# Editing a nanobody against gamma-glutamylcyclotransferase

The target is gamma-glutamylcyclotransferase from Bacteroidota: MELACRNLFVYGSLRSGFNNPAYAYISKYFTLVGHAFVKGKLYQLPQFPAGVPCDDNHLISGELYTIKVPAECSWAFAQLDDYEGVQAEEGEVPLYKRVLTTVQIEGKEEQAWIYWYNGSVENGVFIEGGDLLAYLTQNGQL

The starting nanobody, numbered sequentially rather than by an antibody scheme, is: QVQLQESGGGLVQAGGSLRLSCAASGSDFSKALMGWYRQAPGKQREFVAISFADVTDYAGSVKGRFTISRDNAKNTVYLQMNSLEPEDTAVYYCNVQYRGIQYWGQGTQVTVSA

Here is the predicted structure of the unmutated complex.
Amino acid sequence: MELACRNLFVYGSLRSGFNNPAYAYISKYFTLVGHAFVKGKLYQLPQFPAGVPCDDNHLISGELYTIKVPAECSWAFAQLDDYEGVQAEEGEVPLYKRVLTTVQIEGKEEQAWIYWYNGSVENGVFIEGGDLLAYLTQNGQL
Amino acid sequence: QVQLQESGGGLVQAGGSLRLSCAASGSDFSKALMGWYRQAPGKQREFVAISFADVTDYAGSVKGRFTISRDNAKNTVYLQMNSLEPEDTAVYYCNVQYRGIQYWGQGTQVTVSA
Repeated sequence: MELACRNLFVYGSLRSGFNNPAYAYISKYFTLVGHAFVKGKLYQLPQFPAGVPCDDNHLISGELYTIKVPAECSWAFAQLDDYEGVQAEEGEVPLYKRVLTTVQIEGKEEQAWIYWYNGSVENGVFIEGGDLLAYLTQNGQL
Repeated sequence: QVQLQESGGGLVQAGGSLRLSCAASGSDFSKALMGWYRQAPGKQREFVAISFADVTDYAGSVKGRFTISRDNAKNTVYLQMNSLEPEDTAVYYCNVQYRGIQYWGQGTQVTVSA
């Protein structure tokens, strides 16, 4: 099934700068467009980050990517969906949901897919600046 | 409950080969990111190899000598280590990342004698 959009916004450990070997997947299928922002709130849960949409002025800092080879778009996103737990097994709640959102990049608006966390953030630490890389670097966790 | 069990470590002479296995249980990991890391005494844990979908990648120091593979029917990832050098001596850890959660094994010791 063809996707409506070929852009991906990444705010977690799959963005550049984390020295995460899994970035090899991102760099294989996608080209970095640039630094970007999405309206939302970012939290650090005990084992992983959680971005959630918001109606206020909070922003999440991340990166905008676009597919390298259009014919591979559905395949590339299907594998990310599996990785992010979007396709929950019977009786399970998806950990993340893939949603189209508006991304701000260099004063312009673009549409991109984002993986929003689908659970409670009550036990998370709010990341004031919305930048996971800066947060982990400041806390010696990178 | 997810469990990772490494095996296949041991003592081997330089130039020799070993094959590490990591059997996962508690979930179907056929769609997971699977990999190997290692930690030598007094050093930080470092990346060795990763397998995710149709992507494999290796640390530069092991490229061409080590091969990661997996058997999804057995929920198992392997590391074939050839042309071993004393510098490969370390505890090797299995790593599985699935649905936003990272799992680690207890490690298996590999010792390469000169």

All structures and binding effects here are computed predictions, not measurements.

Trial 1. Swapped into the starting design, our first reference, F to S at position 52 greatly impairs predicted binding. This CDR2 phenylalanine rests against target Y25 and Y83. With serine, the model finds no reliable binding arrangement, probably because a small polar group cannot replace a ring lying against tyrosines.

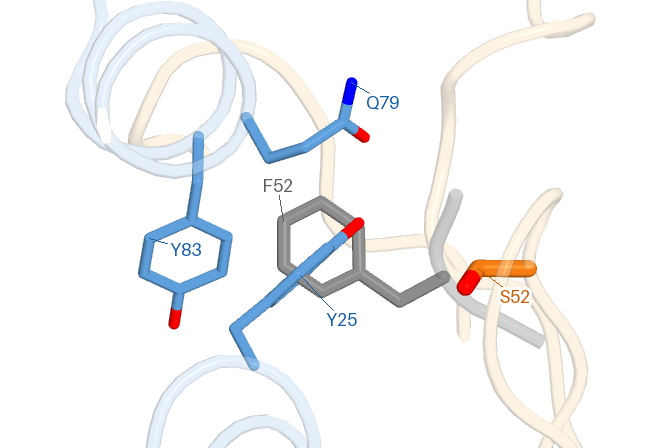
F to S at position 52, with the old side chain gray, the new one orange, and target Y25, Q79 and Y83 blue. Only one of the repeated predictions is pictured each time, with dashes for its possible hydrogen bonds; the text counts only contacts that most of the models share.

Trial 2. With D to E at position 54 and R to H at position 99 together, predicted binding suffers badly. In CDR2, D54 forms a salt bridge with target K28 and hydrogen-bonds to Y29. In CDR3, R99 bonds to the target backbone at Y83 and Q87 and pairs with E92. The variant cannot be placed confidently, and neither edit can be blamed alone.

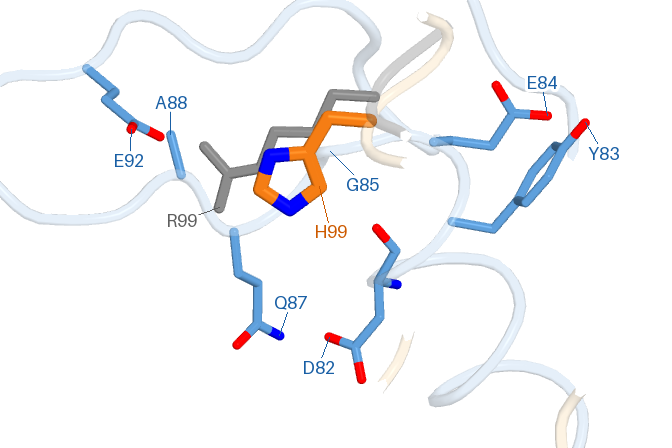
R to H at position 99, near target Y83, G85, Q87 and E92.

Trial 3. The edit is D to H at position 54, and the predicted verdict is weaker binding. No dependable complex emerges to inspect. Histidine lacks aspartate's negative charge, so lost attraction to target K28 is a plausible cause.

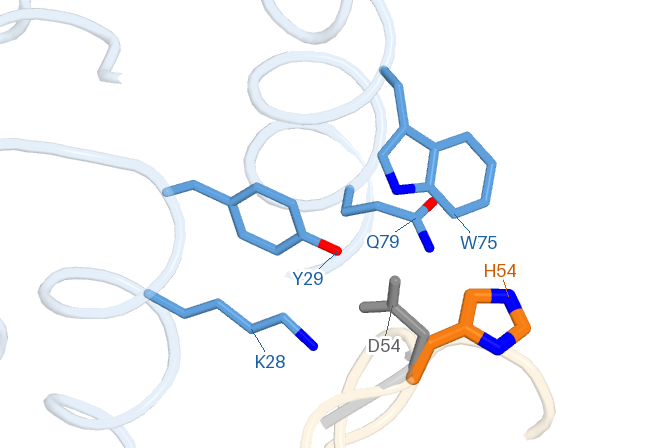
D to H at position 54, near target K28, Y29 and W75.

Trial 4. The outcome of L to E at position 33 is no real change in predicted binding, so the reference stays. The CDR1 leucine lies against target A22 and Y83, whereas glutamate only grazes them and N20. Other contacts shift: binder F52 gains target A22, for example, while binder R99 loses its bond to target Q87. The gains may offset the losses.

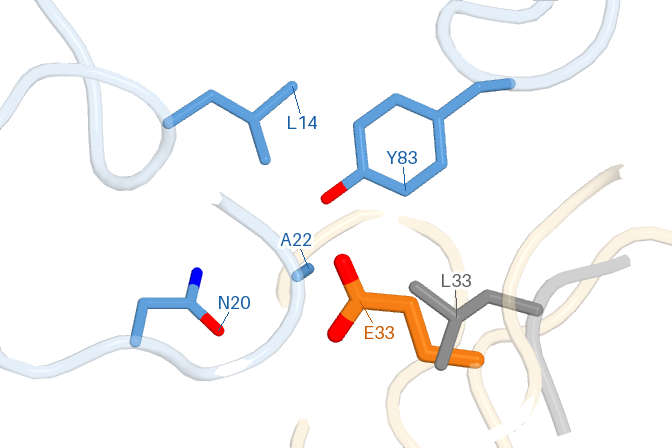
L to E at position 33, near target N20, A22 and Y83.

Trial 5. For predicted binding, A to N at position 53 is harmful. The CDR2 alanine touches target Q79, and the asparagine variant yields no trustworthy placement. A larger side chain may be hard to accommodate here.

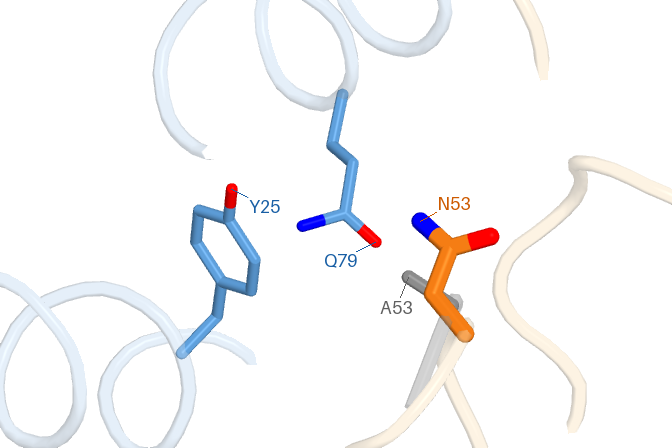
A to N at position 53, near target Y25 and Q79.

Trial 6. Swapped into the reference, F to R at position 52 severely impairs predicted binding. As with serine, the model cannot settle on a complex. Arginine is large, but its flexible, charged side chain seems a poor substitute for a ring against target Y25 and Y83.

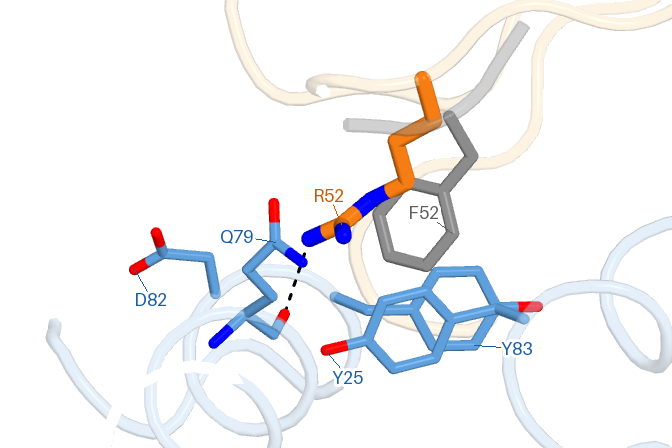
F to R at position 52, near target Y25, D82 and Y83.

Trial 7. With I to R at position 101, predicted binding improves, and this variant becomes the reference. The CDR3 isoleucine only brushes target Q47. Arginine lightly touches F48 and L95 as well, and binder R99 gains contact with target E89. Extra positive charge may suit this acidic region, though such light contacts do not establish the cause.

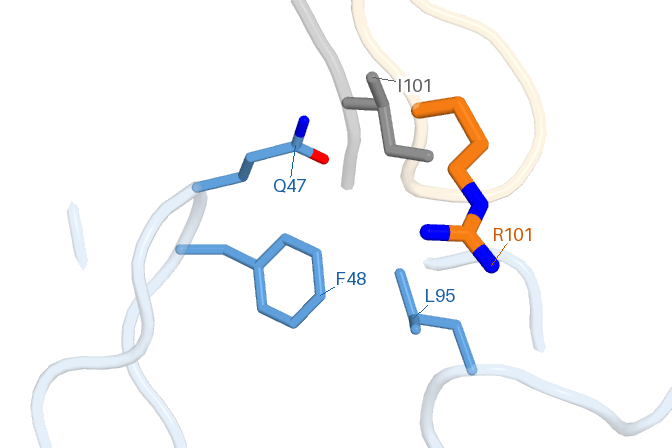
I to R at position 101, near target Q47, F48 and L95.

Trial 8. The edit is F to L at position 52, and the predicted verdict is much weaker binding. In the current reference, phenylalanine meets target Y25, Q79 and Y83. Leucine keeps only Y25, and binder R99 loses its salt bridge to target E92. Taken with serine and arginine, this suggests that the site needs a broad aromatic face, beyond mere bulk or hydrophobicity.

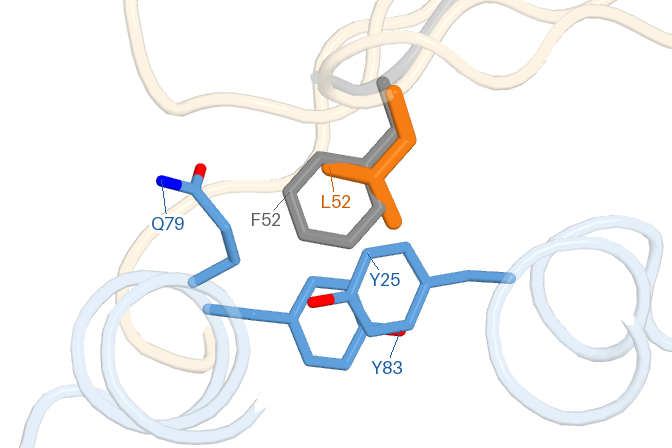
F to L at position 52, near target Y25, Q79 and Y83.

Trial 9. The outcome of V to Y at position 55 is a large loss of predicted binding. The CDR2 valine nestles against target A24, Y25 and K28. Tyrosine gives no credible docked structure, perhaps because its ring crowds this helical surface.

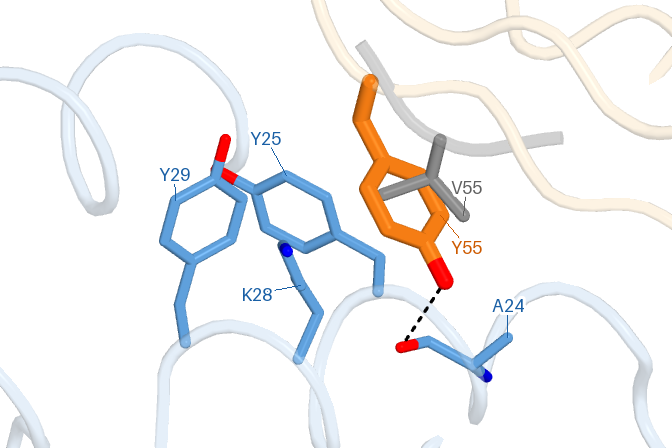
V to Y at position 55, near target A24, Y25, K28 and Y29.

Trial 10. For predicted binding, Q to H at position 97 is highly beneficial, and the edit joins R101 in the reference. The CDR3 glutamine touches and hydrogen-bonds to target Y83. Histidine keeps the packing and bonds to that residue's backbone, and its more rigid ring may hold this geometry better. The gain comes despite binder R99 losing its salt bridge to target E92, which suggests that pairing is dispensable.

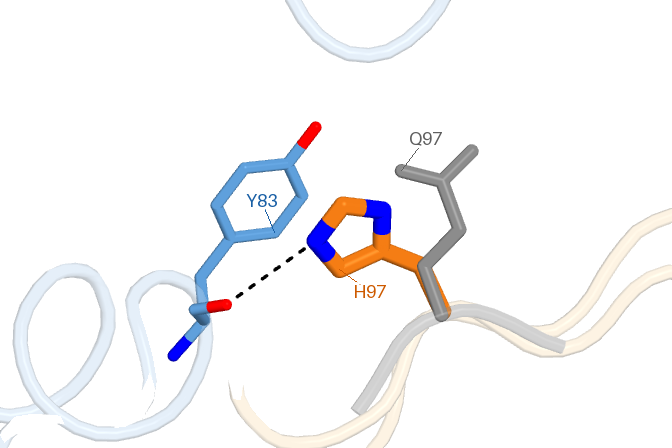
Q to H at position 97, beside target Y83.

Trial 11. Swapped into the reference, R to G at position 99 leaves predicted binding about the same and is not kept. Arginine touches target G85, bonds to the Q87 backbone and pairs with E89. Glycine instead makes a backbone-to-backbone hydrogen bond with target D82. Binder D57 also loses contact with target A24, and binder H97 its bond to target Y83. The contacts do not explain why these losses cost so little.

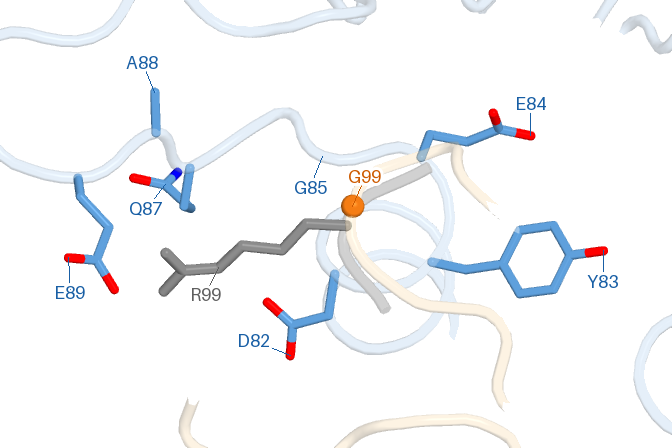
R to G at position 99, near target D82, G85, Q87 and E89.

Trial 12. With D to Y at position 57 and Y to H at position 98, predicted binding improves, and both enter the reference. In CDR2, aspartate touches only target A24, while tyrosine also covers P21, and aromatic rings often sit well against proline. In CDR3, H98 turns a glancing contact with target E89 into a hydrogen bond. Either edit, or both, could supply the gain.

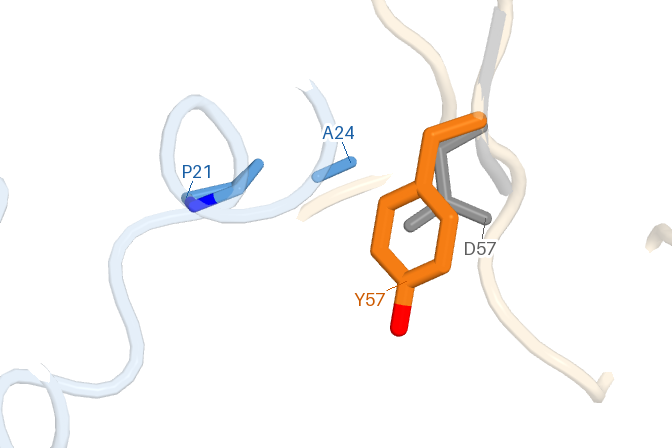
D to Y at position 57, near target P21 and A24.

Trial 13. The edit is V to D at position 55, and the predicted verdict is strongly destabilizing for binding. Aspartate gives up valine's packing against target A24 and Y25. It forms a salt bridge with target K28 and a hydrogen bond with Y29, but binder D54 loses those same interactions, and binder Y57 leaves target P21. The edit appears to sacrifice nonpolar contact merely to take over a neighbor's partners.

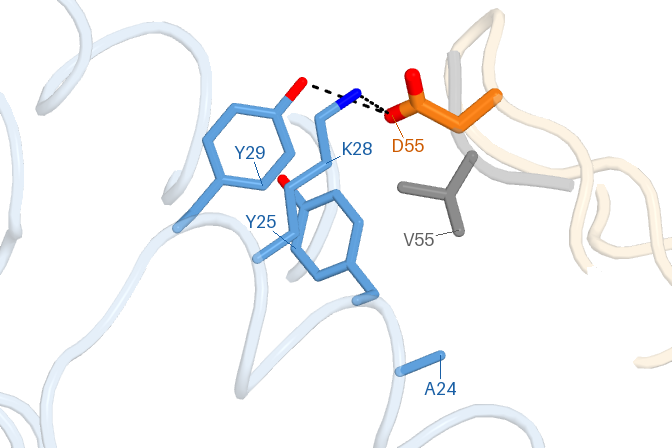
V to D at position 55, near target A24, Y25, K28 and Y29.

Trial 14. The outcome of G to D at position 100 is a steep loss of predicted binding. Aspartate keeps this CDR3 glycine's backbone bond to target Y83 and adds contact with L95 and Y96, but it sits close to the target's negatively charged E84. Binder S27 and H97 lose hydrogen bonds, and binder A53 parts from target Y25. Charge repulsion is a likely cause, though the loop may also need glycine's flexibility.

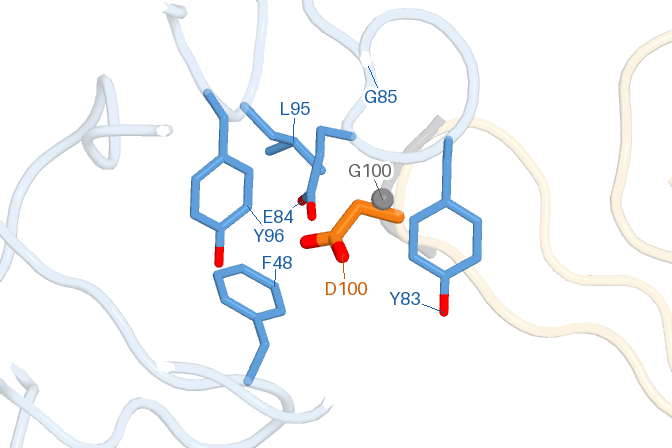
G to D at position 100, near target Y83, E84, L95 and Y96.

Trial 15. For predicted binding, L to V at position 33 makes little difference, and the reference keeps leucine. The shorter valine retains target Y83 but loses A22, which binder I50 and F52 now touch. Contact with target Q79 passes from binder F52 to K31. As with glutamate, neighbors seem able to compensate.

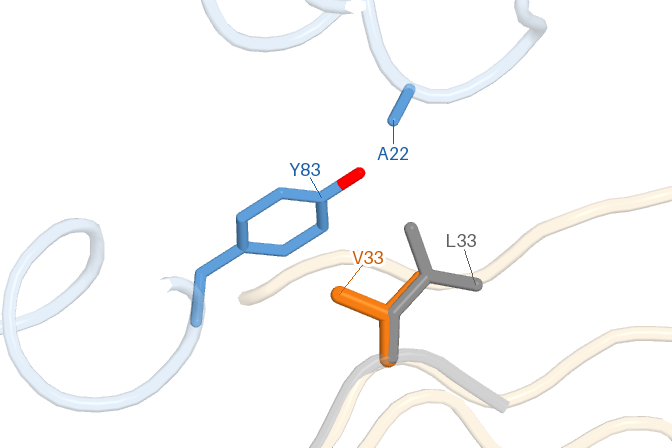
L to V at position 33, near target A22 and Y83.

Trial 16. Swapped into the reference, A to Y at position 53 impairs predicted binding. In the reference, alanine lies against target Y25 and W75. Tyrosine contacts target W75, Q79 and D82, hydrogen-bonding to the last. Binder R99 loses its backbone bond and salt bridge to target D82 while regaining E92, and binder H98 loses its bond to target E89. As with asparagine, extra size may be the trouble, here apparently by disturbing CDR3.

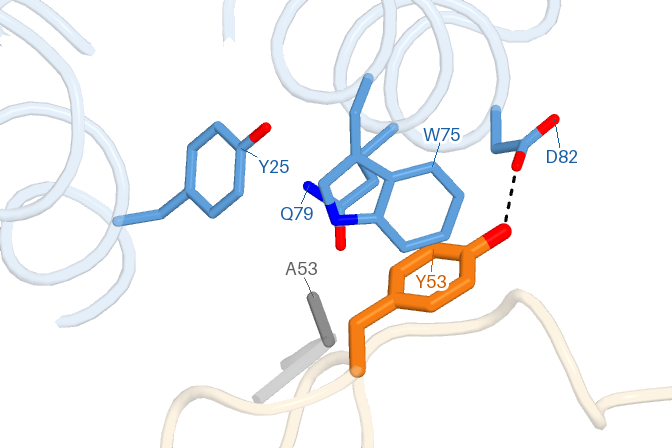
A to Y at position 53, near target Y25, W75, Q79 and D82.

The best design is the reference from trial 12, carrying Y57, H97, H98 and R101. It has a confidently modeled interface and is predicted to bind far better than the start. Its sequence is: QVQLQESGGGLVQAGGSLRLSCAASGSDFSKALMGWYRQAPGKQREFVAISFADVTYYAGSVKGRFTISRDNAKNTVYLQMNSLEPEDTAVYYCNVHHRGRQYWGQGTQVTVSA

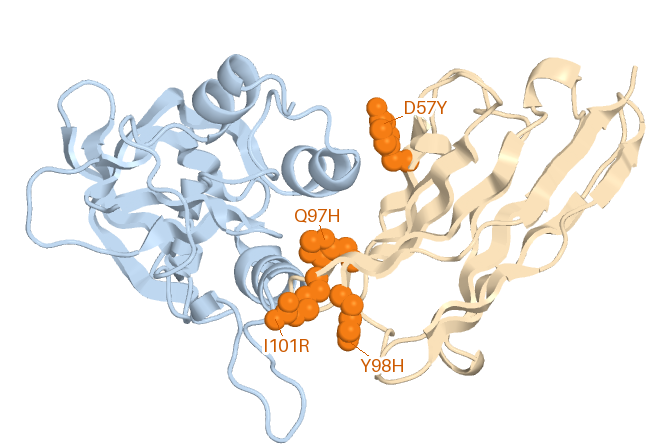
The whole final complex, with the target pale blue, the binder pale orange, and side chains that differ from the start as orange spheres.

Against this target, the predictions favor a CDR2 that fits closely to the helices. On the binder, that means aromatic F52 against target Y25 and Y83, a small A53, acidic D54 facing target K28, and compact, nonpolar V55. In CDR3, they favor H97 against target Y83, glycine at 100 and arginine at 101. Binder Y57 over target P21 and binder H98 bonded to target E89 are supported only as a pair. Binder position 33 tolerates glutamate or valine, and 99 tolerates glycine.

The predictions argue against removing the binder's ring at 52, enlarging 53 or 55, dropping the charge at 54, or adding an acid that competes with binder D54 or approaches target E84.